Researcher: The target is a phosphoesterase from Sporosarcina, with this sequence: MKLIVMSDSHGDQETIQAIRNRETDADAFFHCGDSELAVEADILQDMEIVQGNCDWNSTFPESVVAEVGTQKVLMVHGHQHGVKQSLMQLKYAAEQVNATIVLFGHSHLYGAELEDGVLYVNPGSTLLPRDGRVATYAVIEQDDSLKVTFRSPDNGEAVEKAIFTTN

The starting minibinder is: RDMLAYLRDLAREEALAASTEADAEELLDEAEDDPFDFLQEYAGEDAQDEMYEYAEENYGGDPAGFREARRRAFRELRREVRREYRRR

The predicted pose of the binder on its target:
Amino acid sequence: MKLIVMSDSHGDQETIQAIRNRETDADAFFHCGDSELAVEADILQDMEIVQGNCDWNSTFPESVVAEVGTQKVLMVHGHQHGVKQSLMQLKYAAEQVNATIVLFGHSHLYGAELEDGVLYVNPGSTLLPRDGRVATYAVIEQDDSLKVTFRSPDNGEAVEKAIFTTN
Amino acid sequence: RDMLAYLRDLAREEALAASTEADAEELLDEAEDDPFDFLQEYAGEDAQDEMYEYAEENYGGDPAGFREARRRAFRELRREVRREYRRR
């Protein structure tokens, strides 16, 4: 299983396209919101995407629940879940749908955390990183374990990797 | 009322109170890129709601136009903030 996760692209279509062209063997593409693109934009077709706070005049769904392989994925943007303060509201949302992976954005801070058997991933922003970080997107791969690789949108090089054992 | 001018003026106040030029620039980036969250944090939920109403009334159906309007509103402010921190 291979998931490609991006977020907070704020009108940048070229980077989304570059990631799609690079990651040709992905099982699914996810965008965690604040795309600031039209719902019908060609670049967004065949991609799971949610409404962010800057997508105020859109019909993007507020959340997505998807099953990919053995994983149940919950995706929200996070602006209604207090993600800049803690993961607490995301944990509640994950419990309500029995998610095993939670994807979110909003803070523009890439990161991954495993807690109580649920993997929480923020892919960062493809355009506008915060707190001295670099622009990123995330690649989530499952073999015997879950591996999260944060890659540079410009060239696909790994910025950071994390491996998680889920029992 | 002109919520872009309000946003810019609030962002100016917060940026000039920041500890470093880098912190000030990040604050301006947050205000320009995510005006709704910035307003909620620094001015409250009523201001955030007013910005949503402003965006819908003036830029409904034109998200690119709203993004460009924010960029224009912050262009001179970013120059002003840079000058202030270089003077310090």

Modeller: Every structure and every effect on binding here is a computed prediction, not a measurement.

Researcher: Is the binder mutant with Phe36 to Ile and Arg67 to Thr an improvement over the start?

Modeller: Phe36, in helix 3, rests against target Cys54 and Trp56. Arg67, in helix 5, touches target Gly11 and forms a salt bridge with target Glu36. The mutant is a predicted step backward, so the start remains the current lead. It has no reliable placement on the target. Losing either the aromatic face or the charge pair could be responsible.

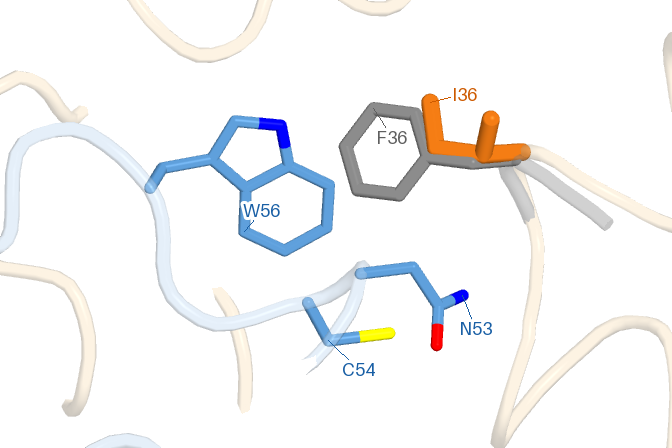
Phe36 to Ile beside target Asn53, Cys54 and Trp56, with the old side chain gray, the new one orange and target residues blue. These views use one predicted model apiece and draw its polar contacts as dashes; the text counts only contacts that most of the models share.

Researcher: What do Arg67 to Leu and Arg70 to Glu do to binding?

Modeller: Both helix 5 arginines pair with target Glu36. The swaps weaken predicted binding and are dropped. The new contacts are uncertain, but replacing two positive charges with a hydrocarbon and an acid probably suits that carboxylate poorly.

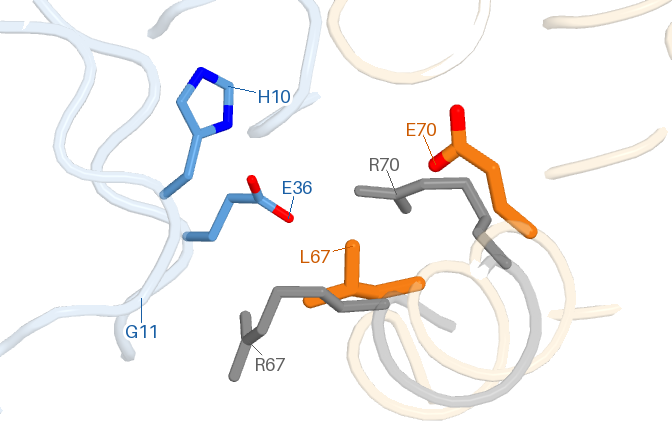
Arg67 to Leu and Arg70 to Glu near target His10, Gly11 and Glu36.

Researcher: Do Asp34 to Thr and Phe36 to Leu give the target a stronger partner?

Modeller: Binder Asp34, in a loop, hydrogen bonds to target Asn53 and touches Cys54, though it lies near the target's own Asp34. Phe36 covers target Cys54 and Trp56. The prediction is a weaker partner, with no dependable pose. Threonine may miss the hydrogen bond, and leucine may be a poor substitute for a flat ring.

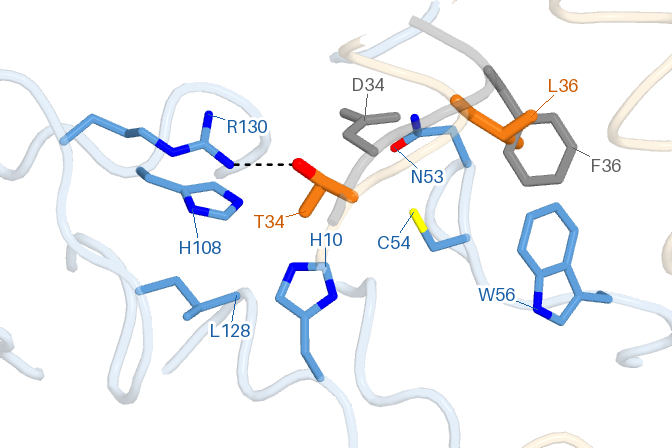
Asp34 to Thr and Phe36 to Leu, with target residues including Asn53, Cys54 and Trp56.

Researcher: Is Glu26 to Arg with Arg70 to Met an improvement?

Modeller: Glu26, in helix 2, leans on target Arg130 and hydrogen bonds to the backbone of Asp131, close to its negative charge. Arg70 pairs with target Glu36. The mutant is predicted to be on par, and the lead stays. Arg26 only grazes target Asp131, Met70 makes no lasting contact, and binder Glu30 loses its contact with Arg130. These interactions seem dispensable, unless opposing effects cancel.

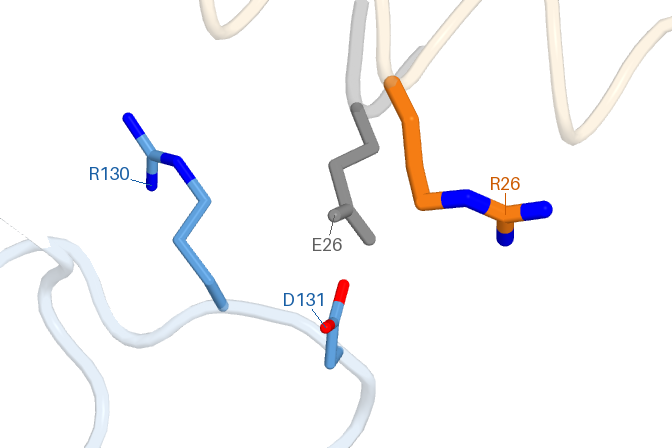
Glu26 to Arg beside target Arg130 and Asp131.

Researcher: How do Tyr52 to Asn and Arg67 to Gln affect binding?

Modeller: Tyr52, in helix 4, lies against target Trp56, while Arg67 meets target Gly11 and Glu36. Modelled binding weakens, and the binder's position becomes uncertain. Both replacements can hydrogen bond, but that may not make up for a lost ring and a lost charge.

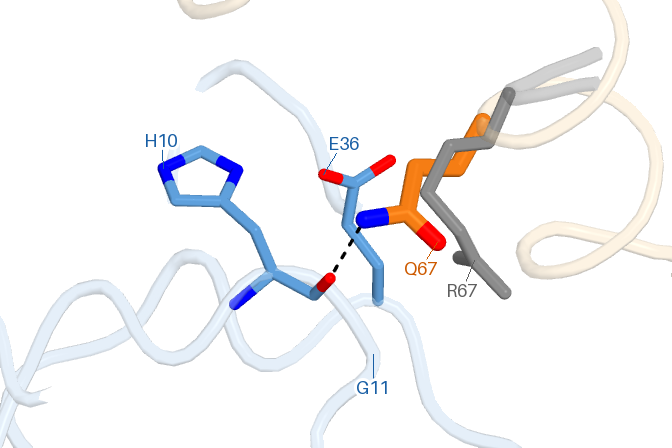
Arg67 to Gln near target His10, Gly11 and Glu36.

Researcher: Would Gln40 to Arg and Gly61 to Asp make a stronger partner?

Modeller: Gln40, in helix 3, has no consistent target contact, and loop residue Gly61 just brushes target Asn57. Yes, a stronger partner is predicted, and this mutant becomes the current lead. Arg40 still has no regular contact and Asp61 still only brushes Asn57, but binder Pro63 now rests on target Glu36. Replacing a flexible glycine might settle the loop, though the swapped residues' contacts do not explain the gain.

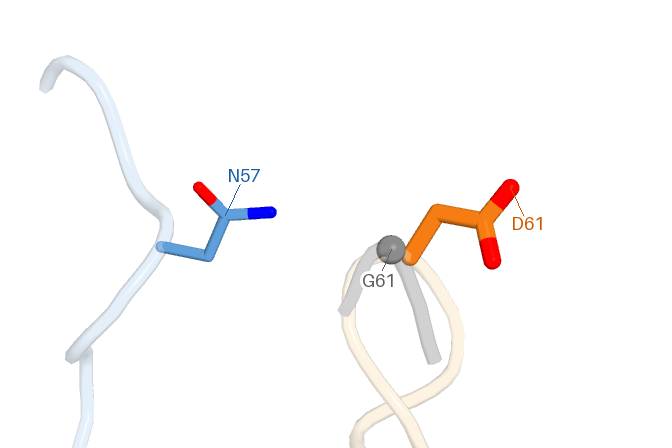
Gly61 to Asp beside target Asn57.

Researcher: Does Glu30 to Asp with Tyr52 to Ser improve on that lead?

Modeller: Glu30, in helix 2, touches target Arg130. Tyr52 lies on target Trp56 and now also hydrogen bonds to the backbone of Asn53. No, this is a computed step backward, with no trustworthy pose. Both side chains get shorter and may no longer reach their partners.

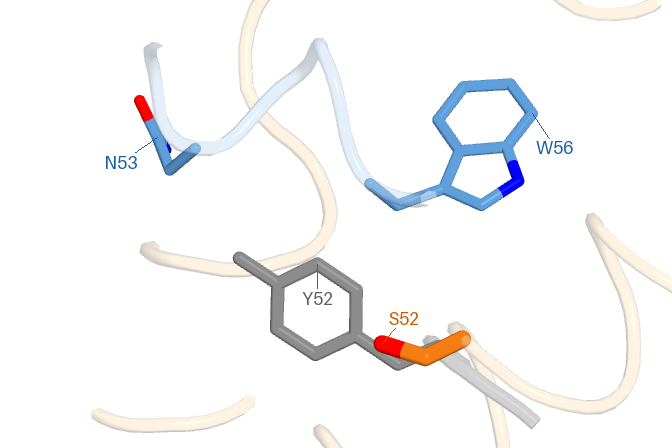
Tyr52 to Ser beside target Asn53 and Trp56.

Researcher: What happens to binding with Asp37 to Glu and Arg67 to Tyr?

Modeller: Asp37, in helix 3, forms a salt bridge with target Lys84 and touches His106. Arg67 contacts target His10 and pairs with Glu36. Predicted binding weakens sharply, and the new contacts cannot be assigned. Glutamate keeps the charge but may place it badly, while tyrosine cannot form arginine's salt bridge.

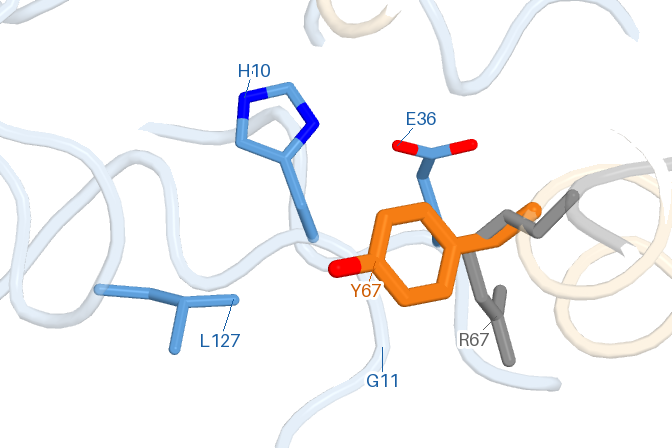
Arg67 to Tyr near target His10, Gly11, Glu36 and Leu127.

Researcher: Does the target get a stronger partner from Glu30 to Arg and Arg67 to Lys?

Modeller: Glu30 sits against target Arg130, and Arg67 against target His10 and Glu36. A weaker partner is expected, without a clear bound arrangement. Arg30 might repel Arg130, and lysine, although positive, lacks arginine's reach and broad hydrogen bonding tip. Either could matter.

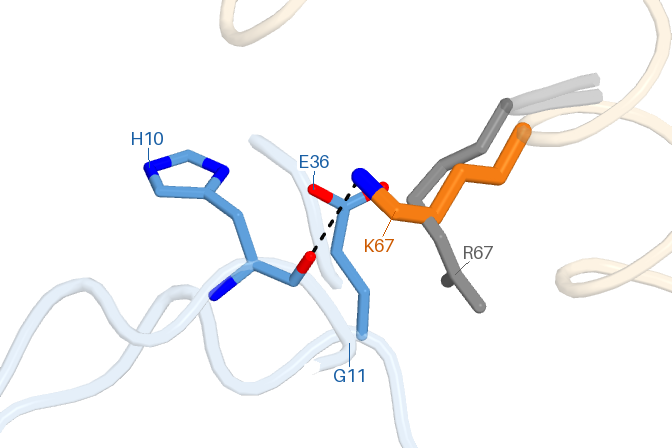
Arg67 to Lys near target His10, Gly11 and Glu36.

Researcher: Is Asp37 to Thr with Arg67 to Leu better than the current lead?

Modeller: The old residues make the salt bridges to target Lys84 and Glu36, respectively. No, the prediction is a step backward. Thr37 only skims target Asn53, Lys84 and His106, and Leu67 hardly reaches target His10, Gly11 and Glu36. Both charge pairs are gone, which likely accounts for the loss.

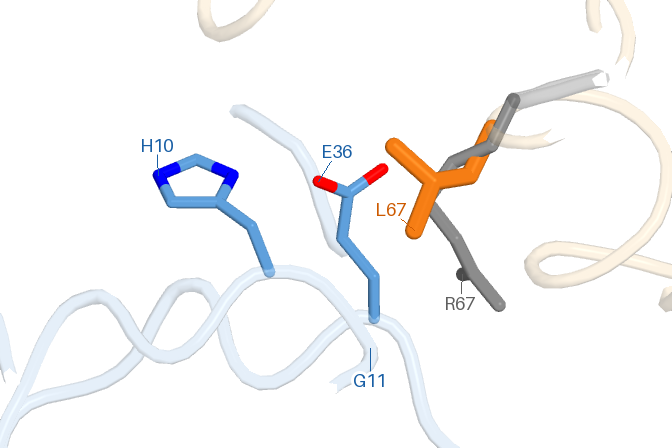
Arg67 to Leu near target His10, Gly11 and Glu36.

Researcher: What do Asp23 to Glu and Pro63 to Tyr do to binding?

Modeller: Asp23, in helix 2, has no stable target contact. Pro63, in helix 5, touches target Glu36. The swaps greatly strengthen predicted binding, and both join the current lead. Glu23 remains uninvolved, but Tyr63 fits against target Glu36, Asp55 and Trp56 and hydrogen bonds to the backbones of Asn57 and Ser58. Binder Glu26 loses its packing against target Arg130. Tyrosine plausibly suits this target loop by offering both a broad ring and a hydroxyl, though neither swap is tested alone.

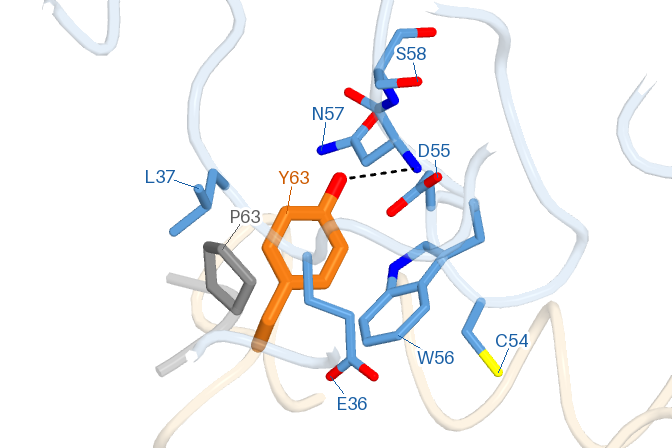
Pro63 to Tyr among target Glu36, Leu37 and Cys54 through Ser58.

Researcher: Do Phe36 to Val and Tyr63 to Leu make a stronger partner than this lead?

Modeller: Both rings touch target Trp56, with Phe36 also on Cys54 and Tyr63 bonded to the target loop's backbone. No, the modelled partner is much weaker and cannot be placed reliably. Valine and leuclike side chains are hydrophobic, so the missing ring surface or hydroxyl probably matters beyond greasiness alone.

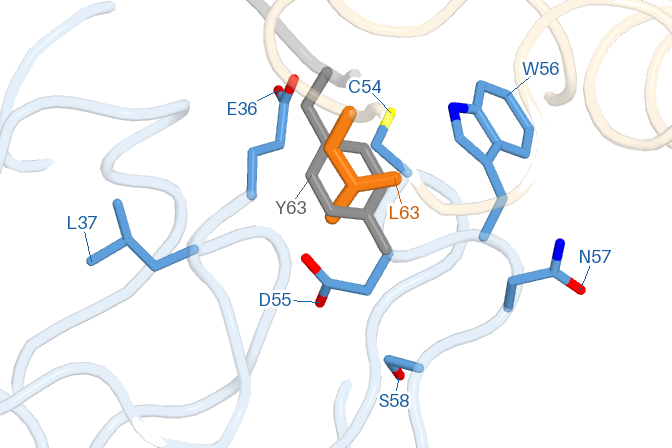
Tyr63 to Leu among target Glu36, Leu37 and Cys54 through Ser58.

Researcher: Is Glu30 to Trp with Asp37 to Arg an improvement?

Modeller: Glu30 now only grazes target Arg130, while Asp37 still pairs with target Lys84 and touches His106. This is a large predicted step backward. Trp30 lies against Arg130, and Arg37 contacts Lys84 and His106, hydrogen bonding to the latter's backbone. However, a salt bridge has become two neighbouring positive charges, which probably outweighs the added contacts.

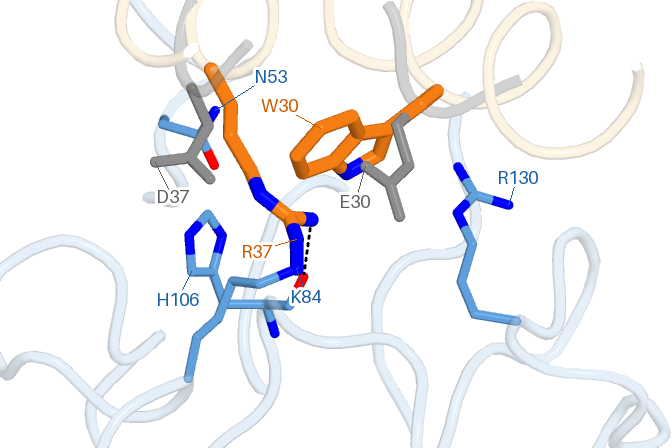
Asp37 to Arg and Glu30 to Trp with target Asn53, Lys84, His106 and Arg130.

Researcher: How does binding respond to Asp34 to Tyr and Arg67 to Lys?

Modeller: Binder Asp34 engages target Asn53 and Cys54, and Arg67 pairs with target Glu36. Computed binding falls steeply, leaving no credible pose. Tyrosine may be too bulky for the aspartate's place, and lysine may reproduce the salt bridge poorly.

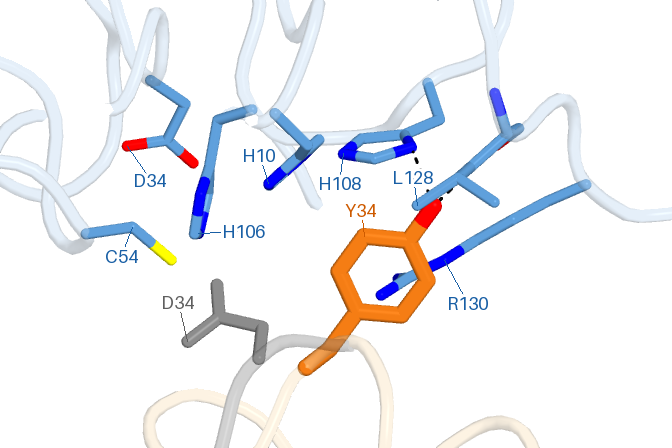
Binder Asp34 to Tyr, with target residues including Asp34, Cys54 and His106.

Researcher: Would Asp34 to Thr and Tyr63 to His give a stronger partner?

Modeller: Binder Asp34 hydrogen bonds to target Asn53, and Tyr63 to the backbones of target Asn57 and Ser58. No, a far weaker one is predicted, with its contacts unresolved. Histidine is aromatic but may be too short to reach that backbone. Threonine at 34 also appears in an earlier losing pair, so it may share the blame.

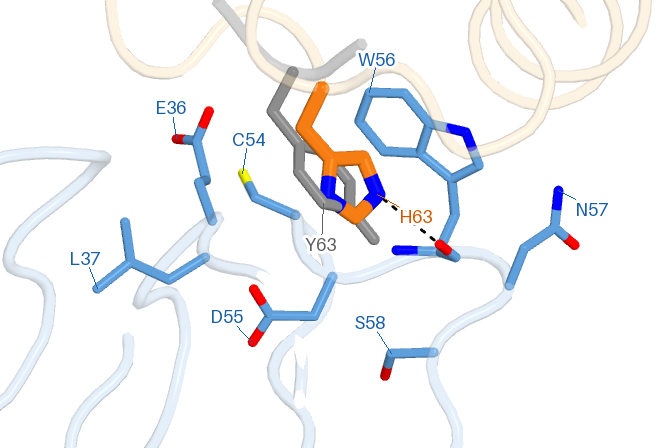
Tyr63 to His among target Glu36, Leu37 and Cys54 through Ser58.

Researcher: Does Glu26 to Arg with Tyr63 to Thr improve on the current lead?

Modeller: Here Glu26 forms a salt bridge with target Arg130 and bonds to the Asp131 backbone. Tyr63 spans target Glu36 and Asp55 through Ser58. The prediction is a big step backward. Arg26 scarcely meets Asp131. Thr63 touches Glu36 and Trp56 and bonds to the Glu36 backbone, but loses Asp55, Asn57 and Ser58. Since Arg26 is tolerated in an earlier pair, losing tyrosine seems the likelier cause, although the lost salt bridge could contribute.

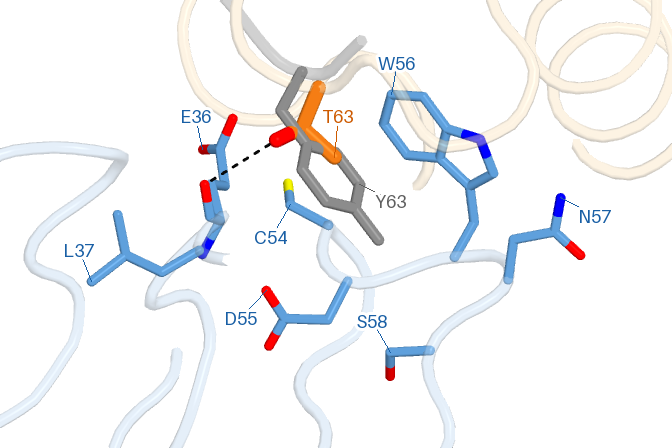
Tyr63 to Thr among target Glu36, Leu37 and Cys54 through Ser58.

Researcher: What do Asp34 to Asn and Arg67 to Lys do to binding?

Modeller: Binder Asp34 contacts target Asn53 and Cys54 near the like-charged target Asp34, and Arg67 pairs with target Glu36. Predicted binding weakens greatly, with no reliable pose to explain why. Asparagine should ease the repulsion and lysine keeps its charge, so exact geometry may matter. Every mutant containing Lys67 loses ground, which leaves asparagine's part unclear.

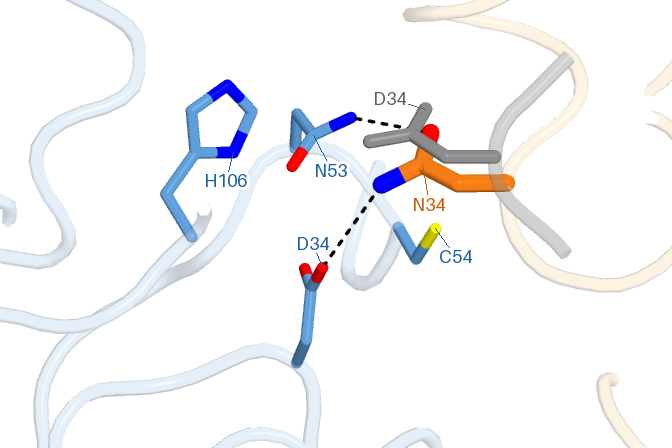
Binder Asp34 to Asn beside target Asp34, Asn53, Cys54 and His106.

Researcher: Which design is best overall?

Modeller: The one carrying Asp23 to Glu, Gln40 to Arg, Gly61 to Asp and Pro63 to Tyr. It is predicted to bind far better than the start, with a confidently modelled interface.

Its sequence is: RDMLAYLRDLAREEALAASTEAEAEELLDEAEDDPFDFLREYAGEDAQDEMYEYAEENYGDDYAGFREARRRAFRELRREVRREYRRR

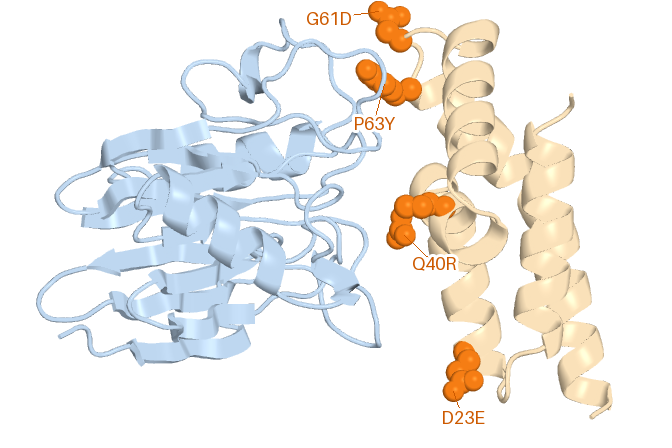
The final complex, with the target pale blue, the binder pale orange and side chains that differ from the start as orange spheres.

Researcher: What does this target want from a binder?

Modeller: The predictions favor surrounding target Trp56 with the binder's aromatic Phe36, Tyr52, Tyr63 and Phe66, alongside small Ala55 and a backbone hydrogen bond from Gly60. Tyrosine suits positions 52 and 63, where it also bonds to the target loop's backbone.

Around that patch, they favor matched charges: binder Asp37 with target Lys84, and binder Arg67 with target Glu36. Binder Glu26 and Asp33 pair with target Arg130, though position 26 looks more forgiving. Binder Asp34 appears worth keeping for its hydrogen bond to target Asn53, despite the nearby acid.

Because all swaps come in pairs, each position's role is an inference. Still, the predictions argue against shrinking the rings at 36, 52 and 63, putting a positive charge beside target Lys84, or assuming that lysine can stand in for Arg67.